Antibody variants against a BolA family transcriptional regulator

The binder covers a helical face and the neighbouring loops of a BolA family transcriptional regulator from a Marinimicrobia bacterium. The helix mixes leucines and aromatic rings with positively charged side chains, and the loops are rich in glycine.

Target sequence: MLDQIEKQIRANLDVSHFEIRDDSEMHSGHSGNSSGGGHFTALIVSADFHGLPLLKRHRLVYHALGDLMGGSIHAFSMKTLTPDEIDSD

Starting antibody Fv: VH: EVQLVESGGGLVQPGGSLRLSCAASGFTFNDNPMNWVRQAPGKGLEWVGEIKNKADSYTTHYAESVKGRFTISRDDSKNSLYLQMNSLKTEDTAVYYCARLDAIYDEYFIYPFGLNPWGQGTTVTVSS VL: DIVMTQTPLSLSVTPGQPASISCKSSQSLVNDDDIILLNWVLQKPGQSPQRLIYDASYRASGVPDRFSGSGSGTDFTLKISRVEAEDVGVYYCMQDLKGITFGQGTKLEIK

Modelled complex:
Amino acid sequence: MLDQIEKQIRANLDVSHFEIRDDSEMHSGHSGNSSGGGHFTALIVSADFHGLPLLKRHRLVYHALGDLMGGSIHAFSMKTLTPDEIDSD
Amino acid sequence: EVQLVESGGGLVQPGGSLRLSCAASGFTFNDNPMNWVRQAPGKGLEWVGEIKNKADSYTTHYAESVKGRFTISRDDSKNSLYLQMNSLKTEDTAVYYCARLDAIYDEYFIYPFGLNPWGQGTTVTVSS
Amino acid sequence: DIVMTQTPLSLSVTPGQPASISCKSSQSLVNDDDIILLNWVLQKPGQSPQRLIYDASYRASGVPDRFSGSGSGTDFTLKISRVEAEDVGVYYCMQDLKGITFGQGTKLEIK
């Protein structure tokens, strides 16, 4: 799943740095049954975010994930940075 | 696979009652507002009503044409949506669809993706 | 109530030619987060409705790139650059800003 998410994002965005972790076990078992989708947390650095406010950066990512949203991905927490923004803490 | 399946349609007399069910699978049902939409024979789509998720206290809203007669409920433990229809009229004859209001809950905002999926529908016929 | 008005209500198109459908809302569909709560839904003959476009211009997964949506505020357009036989059906615009309201539908046929 993690490799599939990264592949999908890199196919649609110019990504210079990507980190992701699967947080599904911290949120799984809510219903006690096999629920749809996992919970992921990512850091995405892309020049495609230049000039975009937070909402539009997140839109690009959600759009890039396509069919994964609402099916295999239940929740997707992310930090979206440009390469220039990496140098600031 | 993300799926919705309606059931409980049938033939009923005016003034009667009927309860529709919608079974959900392949997604986290608890987090999504759910909707009923109907389509009378040869007509367009008409929204019937919605039920919000637990975070929004399961609040319901209805189209004016069904208010006071229809009640939407859900059971998150059974991944099920319901439509209780009372005091049925011939103009309630339609195919009834359930549909999920698809959305991502971002820590900063909610991003909606419209209605997806839709079920295959269940037919309600109100006739003497 | 937000009223959704579609034009035309019926459209007959030669295969390979473009098609354009207009949708107008009685009030702005832009929310406080600058999201446009306008969607396009397609119902093919004998099928359930299916999501086509969300946020006015974003294609749902699996929708061919010959479909495009545009507009903001109250005026919206769905375009098909080259109509194909499988595009036959009824197209609805739909708002989900305040409850849900559909346009009347536009029936697309091949001539």

Nothing here is measured; all structures and outcomes are computed predictions. Binder residues are marked heavy or light and numbered sequentially along each chain. Each mutant is compared with the parent, meaning the best design so far.

Q: Heavy F27 grazes target G70, and heavy D106 in CDR-H3 hydrogen-bonds to target H58 and Y62. What is the expected affinity change for the heavy F27I + D106S mutant?

A: A decrease, so the parent stays. The complex cannot be modelled reliably. Serine may be too short to keep the aspartate's bonds, but either substitution could be responsible.

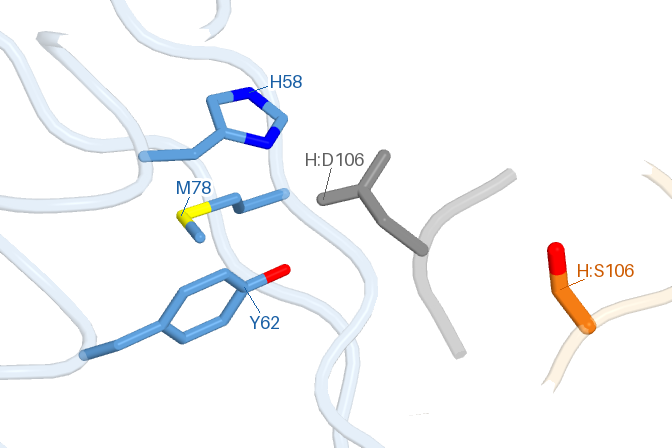
Heavy D106S is laid onto the parent's pose near target H58, Y62 and M78, with the old side chain gray, the new one orange and target residues blue. Each close-up shows one of several predicted models, with close polar atoms joined by dashes; a bond that most other predictions lack is treated as absent in the text.

Q: Heavy I104 rests against target Y62 and M69, and light S61 hydrogen-bonds to target D67. Does heavy I104W + light S61N strengthen or weaken the complex?

A: It is predicted to do neither, and is set aside. The tryptophan keeps both contacts, hydrogen-bonds to target Y62 and reaches target A75, while the asparagine still bonds to target D67. The binder shifts, so accommodating the larger ring may offset what it adds.

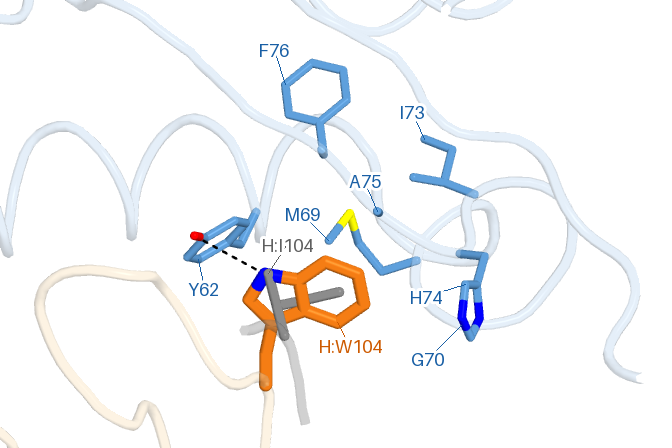
Heavy I104W is shown with target Y62, M69, A75 and their neighbours.

Q: In CDR-L2, light D55 forms a salt bridge with target R59, and light Y58 lies against target H63. Is light D55N + Y58K worth making?

A: Probably not; binding is predicted to fall sharply, and no dependable pose emerges. Removing a negative charge and adding a positive one beside a target arginine is a likely cause, though the two effects cannot be separated.

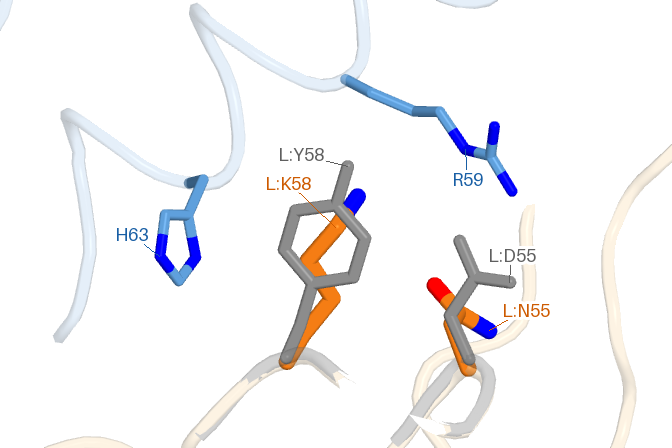
Light D55N + Y58K is laid onto the parent's pose beside target R59 and H63.

Q: Heavy D102 in CDR-H3 makes no lasting contact with the target. Should heavy D102F be avoided?

A: No, it boosts predicted binding, and this mutant becomes the parent. The phenylalanine settles against target M69 and G70, and elsewhere light R51 gains a salt bridge to target D67. A nonpolar ring probably suits this methionine and glycine patch better than a carboxylate, which is costly to remove from water.

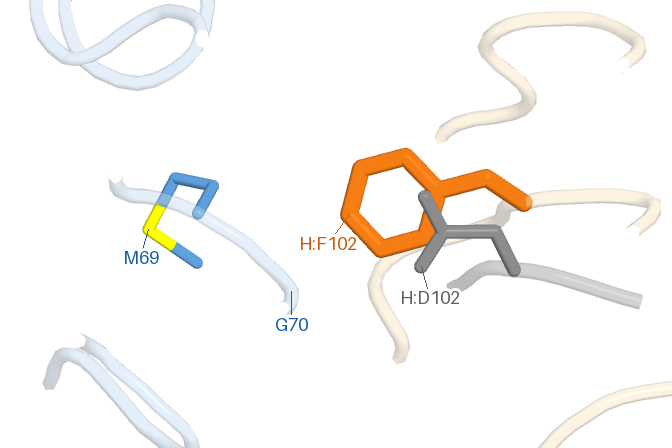
Heavy D102F is shown with target M69 and G70.

Q: Heavy G26 skims target S35, G70 and G71, and light D33 touches target L55. Does heavy G26Y + light D33R make the binder stickier?

A: No, it is predicted to be about equally sticky, and the parent stays. The tyrosine only brushes target G71, and the arginine touches target L55 as the aspartate did. That contact with a leucine probably depends little on charge.

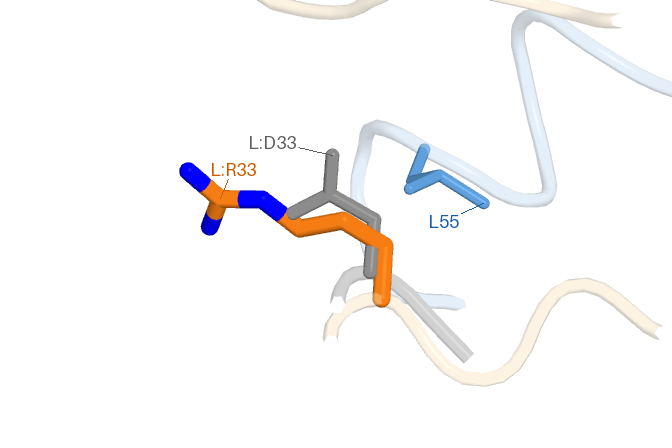
Light D33R is shown with target L55.

Q: Heavy R100 hydrogen-bonds to the backbone of target G70, and heavy I104 contacts target Y62 and M69. What affinity change is expected for heavy R100K + I104L?

A: A large decrease, with no reliable structure to explain it. Lysine may fail to reproduce the arginine's bond, or leucine's different branching may fit poorly. Chemically similar side chains are not always interchangeable.

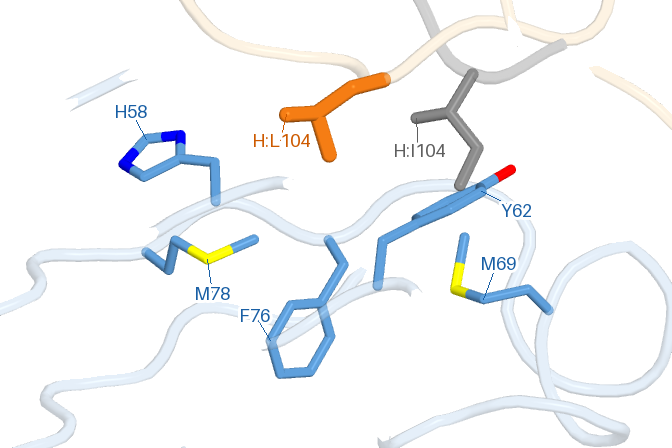
Heavy I104L is shown with target H58, Y62, M69, F76 and M78.

Q: Heavy Y111 lies across target L55, H58, R59 and Y62, with a hydrogen bond to H58, while light Y58 touches target H63. Does heavy Y111P + light Y58F strengthen or weaken the complex?

A: It strengthens the modelled complex, and both substitutions pass into the new parent. The proline gives up the tyrosine's contacts, but its backbone hydrogen-bonds to target R59. The phenylalanine still touches target H63. Heavy F113 now meets target R59 and light D34 gains a backbone hydrogen bond with target K56, although the light R51 salt bridge is lost. Proline may hold CDR-H3 in a shape that suits the helix, but neither substitution is tested alone.

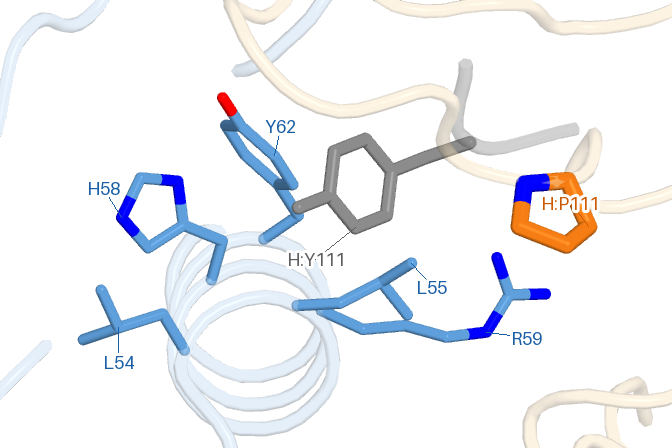
Heavy Y111P is shown with target L54, L55, H58, R59 and Y62.

Q: Heavy G26 grazes target G70 and G71, light D34 has a salt bridge to target K56, and light S61 hydrogen-bonds to target D67. Is heavy G26L + light D34R + light S61F worth a try?

A: Probably not; a steep fall in binding is predicted. The leucine finds no steady partner, the arginine keeps a backbone bond with target K56 but loses the salt bridge, and the phenylalanine touches target D67 without hydrogen bonding. New packing, including light R34 against target P53, apparently cannot repay the lost polar contacts and the pairing of like charges.

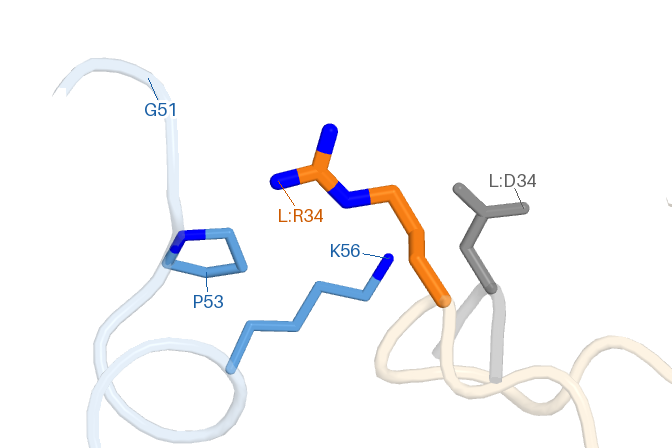
Light D34R is shown with target G51, P53 and K56.

Q: Heavy I104 contacts target Y62 and M69, heavy P112 bonds through its backbone to target R59, and heavy F113 rests on target R59 and Y62. Should heavy I104F + P112E + F113W be avoided?

A: Yes, predicted binding drops greatly, and the binder cannot be placed with confidence. Larger rings may crowd the helix, and losing the proline may loosen the loop, but no single substitution can be blamed.

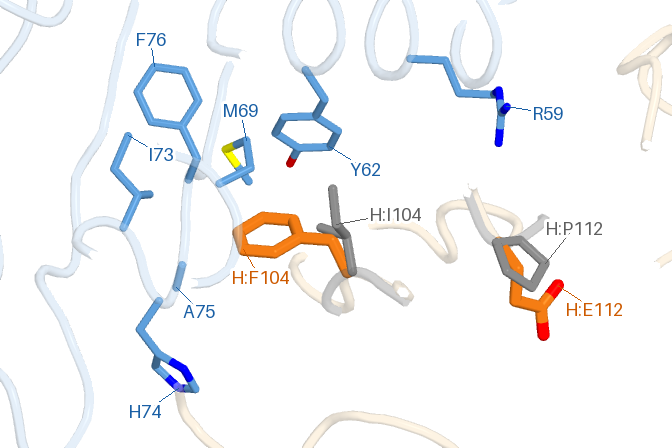
Heavy I104F + P112E is shown with target R59, Y62, M69 and nearby residues.

Q: Heavy D106 hydrogen-bonds to target H58 and Y62, light D34 pairs with target K56, and light R59 just reaches target H63. Does heavy D106V + light D34W + light R59S make the binder stickier?

A: No, it is predicted to be far less sticky, and its pose is uncertain. Valine and tryptophan cannot stand in for carboxylates, so lost hydrogen bonds and a lost salt bridge are plausible reasons.

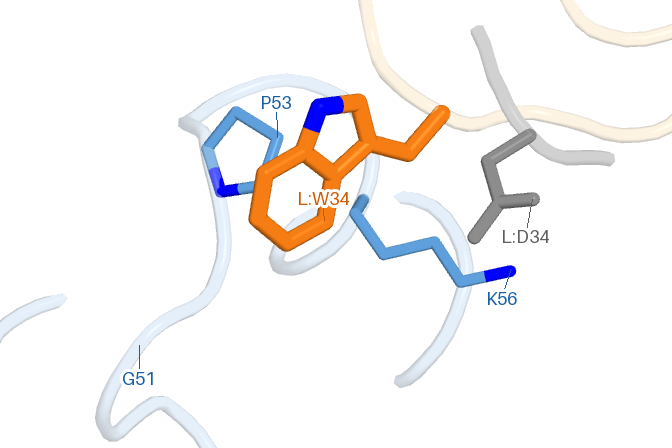
Light D34W is shown with target G51, P53 and K56.

Q: The ring of heavy F113 sits against target R59 and Y62. What is the expected affinity change for heavy F113R?

A: A large decrease. The arginine only brushes target R59 and H63, and the backbone bonds from heavy P111 and P112 to target R59 disappear. This lone substitution suggests that the ring supports the surrounding loop contacts, whereas a positive charge probably repels the target arginine.

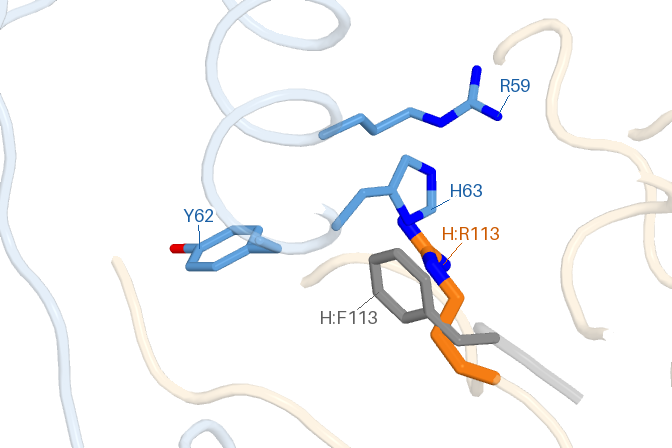
Heavy F113R is shown with target R59, Y62 and H63.

Q: Heavy I104 touches target Y62 and M69, heavy I110 touches target L55, and light F58 touches target H63. Does heavy I104V + heavy I110T + light F58L strengthen or weaken the complex?

A: It is predicted to strengthen it, and this mutant becomes the parent. The valine and leucine keep their predecessors' partners with less bulk, and the threonine hydrogen-bonds to target R59. Heavy D106 loses its bond to target H58. Another polar partner for the target arginine may explain the gain, though the credit belongs to the set.

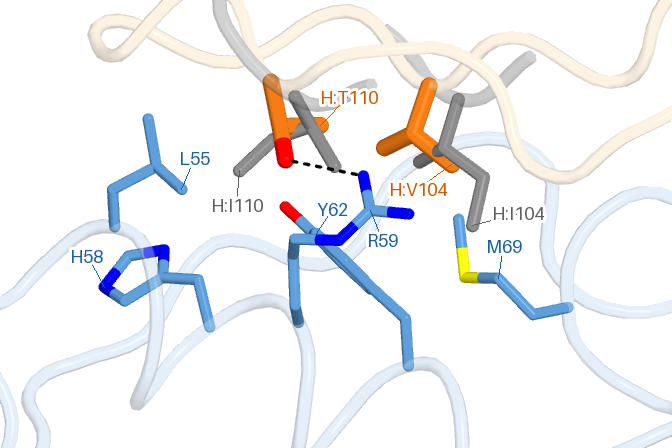
Heavy I104V + I110T is shown with target L55, H58, R59, Y62 and M69.

Q: Target R59 has a hydrogen bond to the backbone of heavy P111 and a salt bridge to light D55. Is heavy P111F + light D55E worthwhile?

A: Probably not; binding is predicted to fall. The glutamate keeps the salt bridge, and the phenylalanine spreads over target L55, H58, R59 and Y62, much as the original tyrosine did. However, heavy positions 110, 111 and 112 all lose their hydrogen bonds to target R59. Those bonds seem to matter more than broad packing, although the longer acid may also carry a cost.

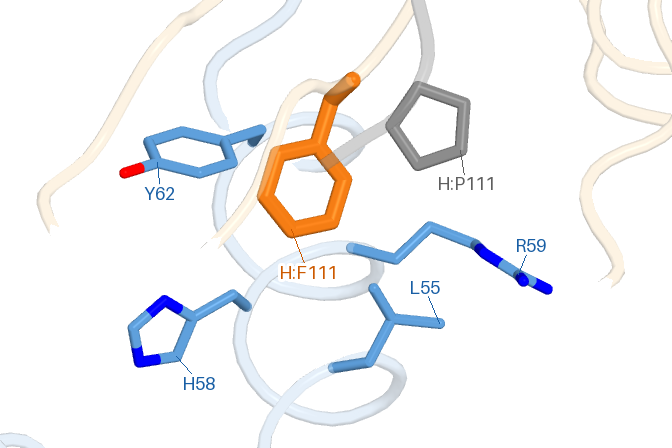
Heavy P111F is shown with target L55, H58, R59 and Y62.

Q: Heavy T28 in CDR-H1 leans on target H74. Should heavy T28P be avoided?

A: Not necessarily; it is predicted to be neutral, and the parent stays. Proline makes the same contact, suggesting that the threonine hydroxyl adds little in this parent.

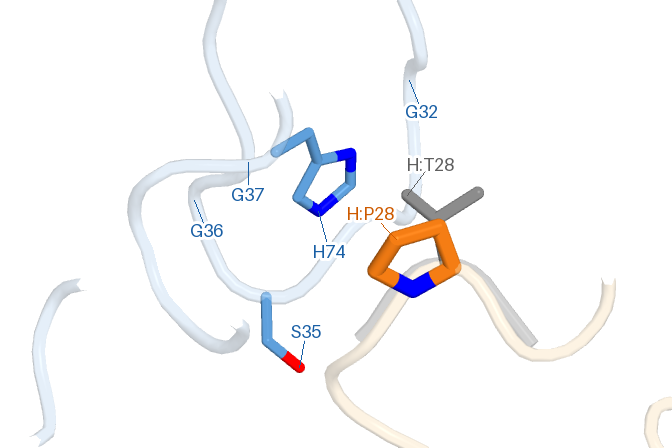
Heavy T28P is shown with target G32, S35, G36, G37 and H74.

Q: Heavy G26 skims target S35 and G71, light L58 rests on target H63, and light R59 grazes that same histidine. Does heavy G26L + light L58I + light R59L make the binder stickier?

A: No, it is expected to be less sticky. The isoleucine still meets target H63, but neither new leucine holds a contact, and light S61 loses its bond to the backbone of target D67. A disturbed CDR-L2 or the loss of the flexible heavy-chain glycine could be responsible.

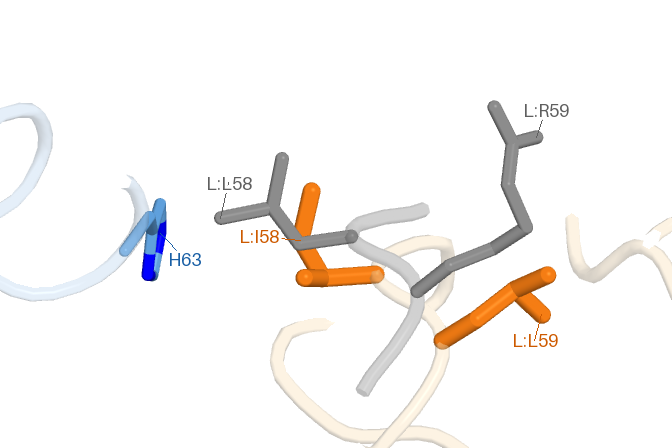
Light L58I + R59L is shown with target H63.

The best design overall carries heavy D102F + I104V + I110T + Y111P and light Y58L. Its predicted binding is far better than that of the starting design, and its interface is modelled with confidence.

Final sequence: VH: EVQLVESGGGLVQPGGSLRLSCAASGFTFNDNPMNWVRQAPGKGLEWVGEIKNKADSYTTHYAESVKGRFTISRDDSKNSLYLQMNSLKTEDTAVYYCARLFAVYDEYFTPPFGLNPWGQGTTVTVSS VL: DIVMTQTPLSLSVTPGQPASISCKSSQSLVNDDDIILLNWVLQKPGQSPQRLIYDASLRASGVPDRFSGSGSGTDFTLKISRVEAEDVGVYYCMQDLKGITFGQGTKLEIK

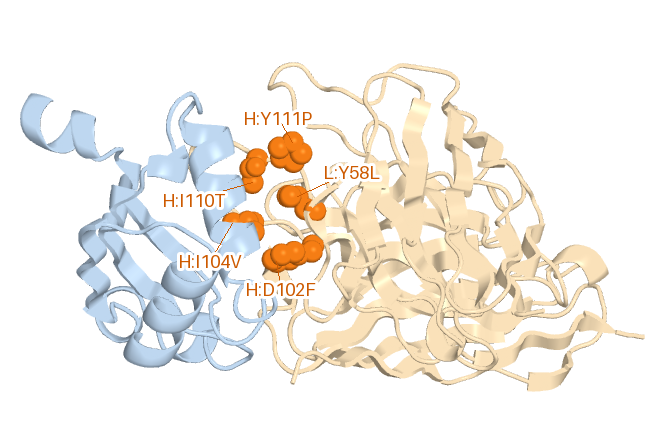
The whole final complex is shown with the target pale blue, the binder pale orange and side chains that differ from the start as orange spheres.

The predictions favor a binder that surrounds target R59, with a salt bridge from light D55, hydrogen bonds from heavy T110 and the backbones of heavy P111 and P112, and the ring of heavy F113 alongside. They also favor nonpolar side chains nearby: phenylalanine at heavy 102 against target M69 and G70, valine at heavy 104 against target Y62 and M69, and leucine at light 58 against target H63. Of these positions, only heavy 102 and 113 are tested by single substitutions.

Around this core, the favored design keeps aspartates at light 34 for target K56 and heavy 106 for target Y62, arginine at heavy 100 for the backbone of target G70, and a small polar residue at light 61 for target D67. Heavy 28 and light 33 appear more tolerant. The predictions argue against adding positive charge beside target K56 or R59, replacing polar partners with hydrophobic side chains, and trading the hydrogen bonds around target R59 for a bulky ring at heavy 111.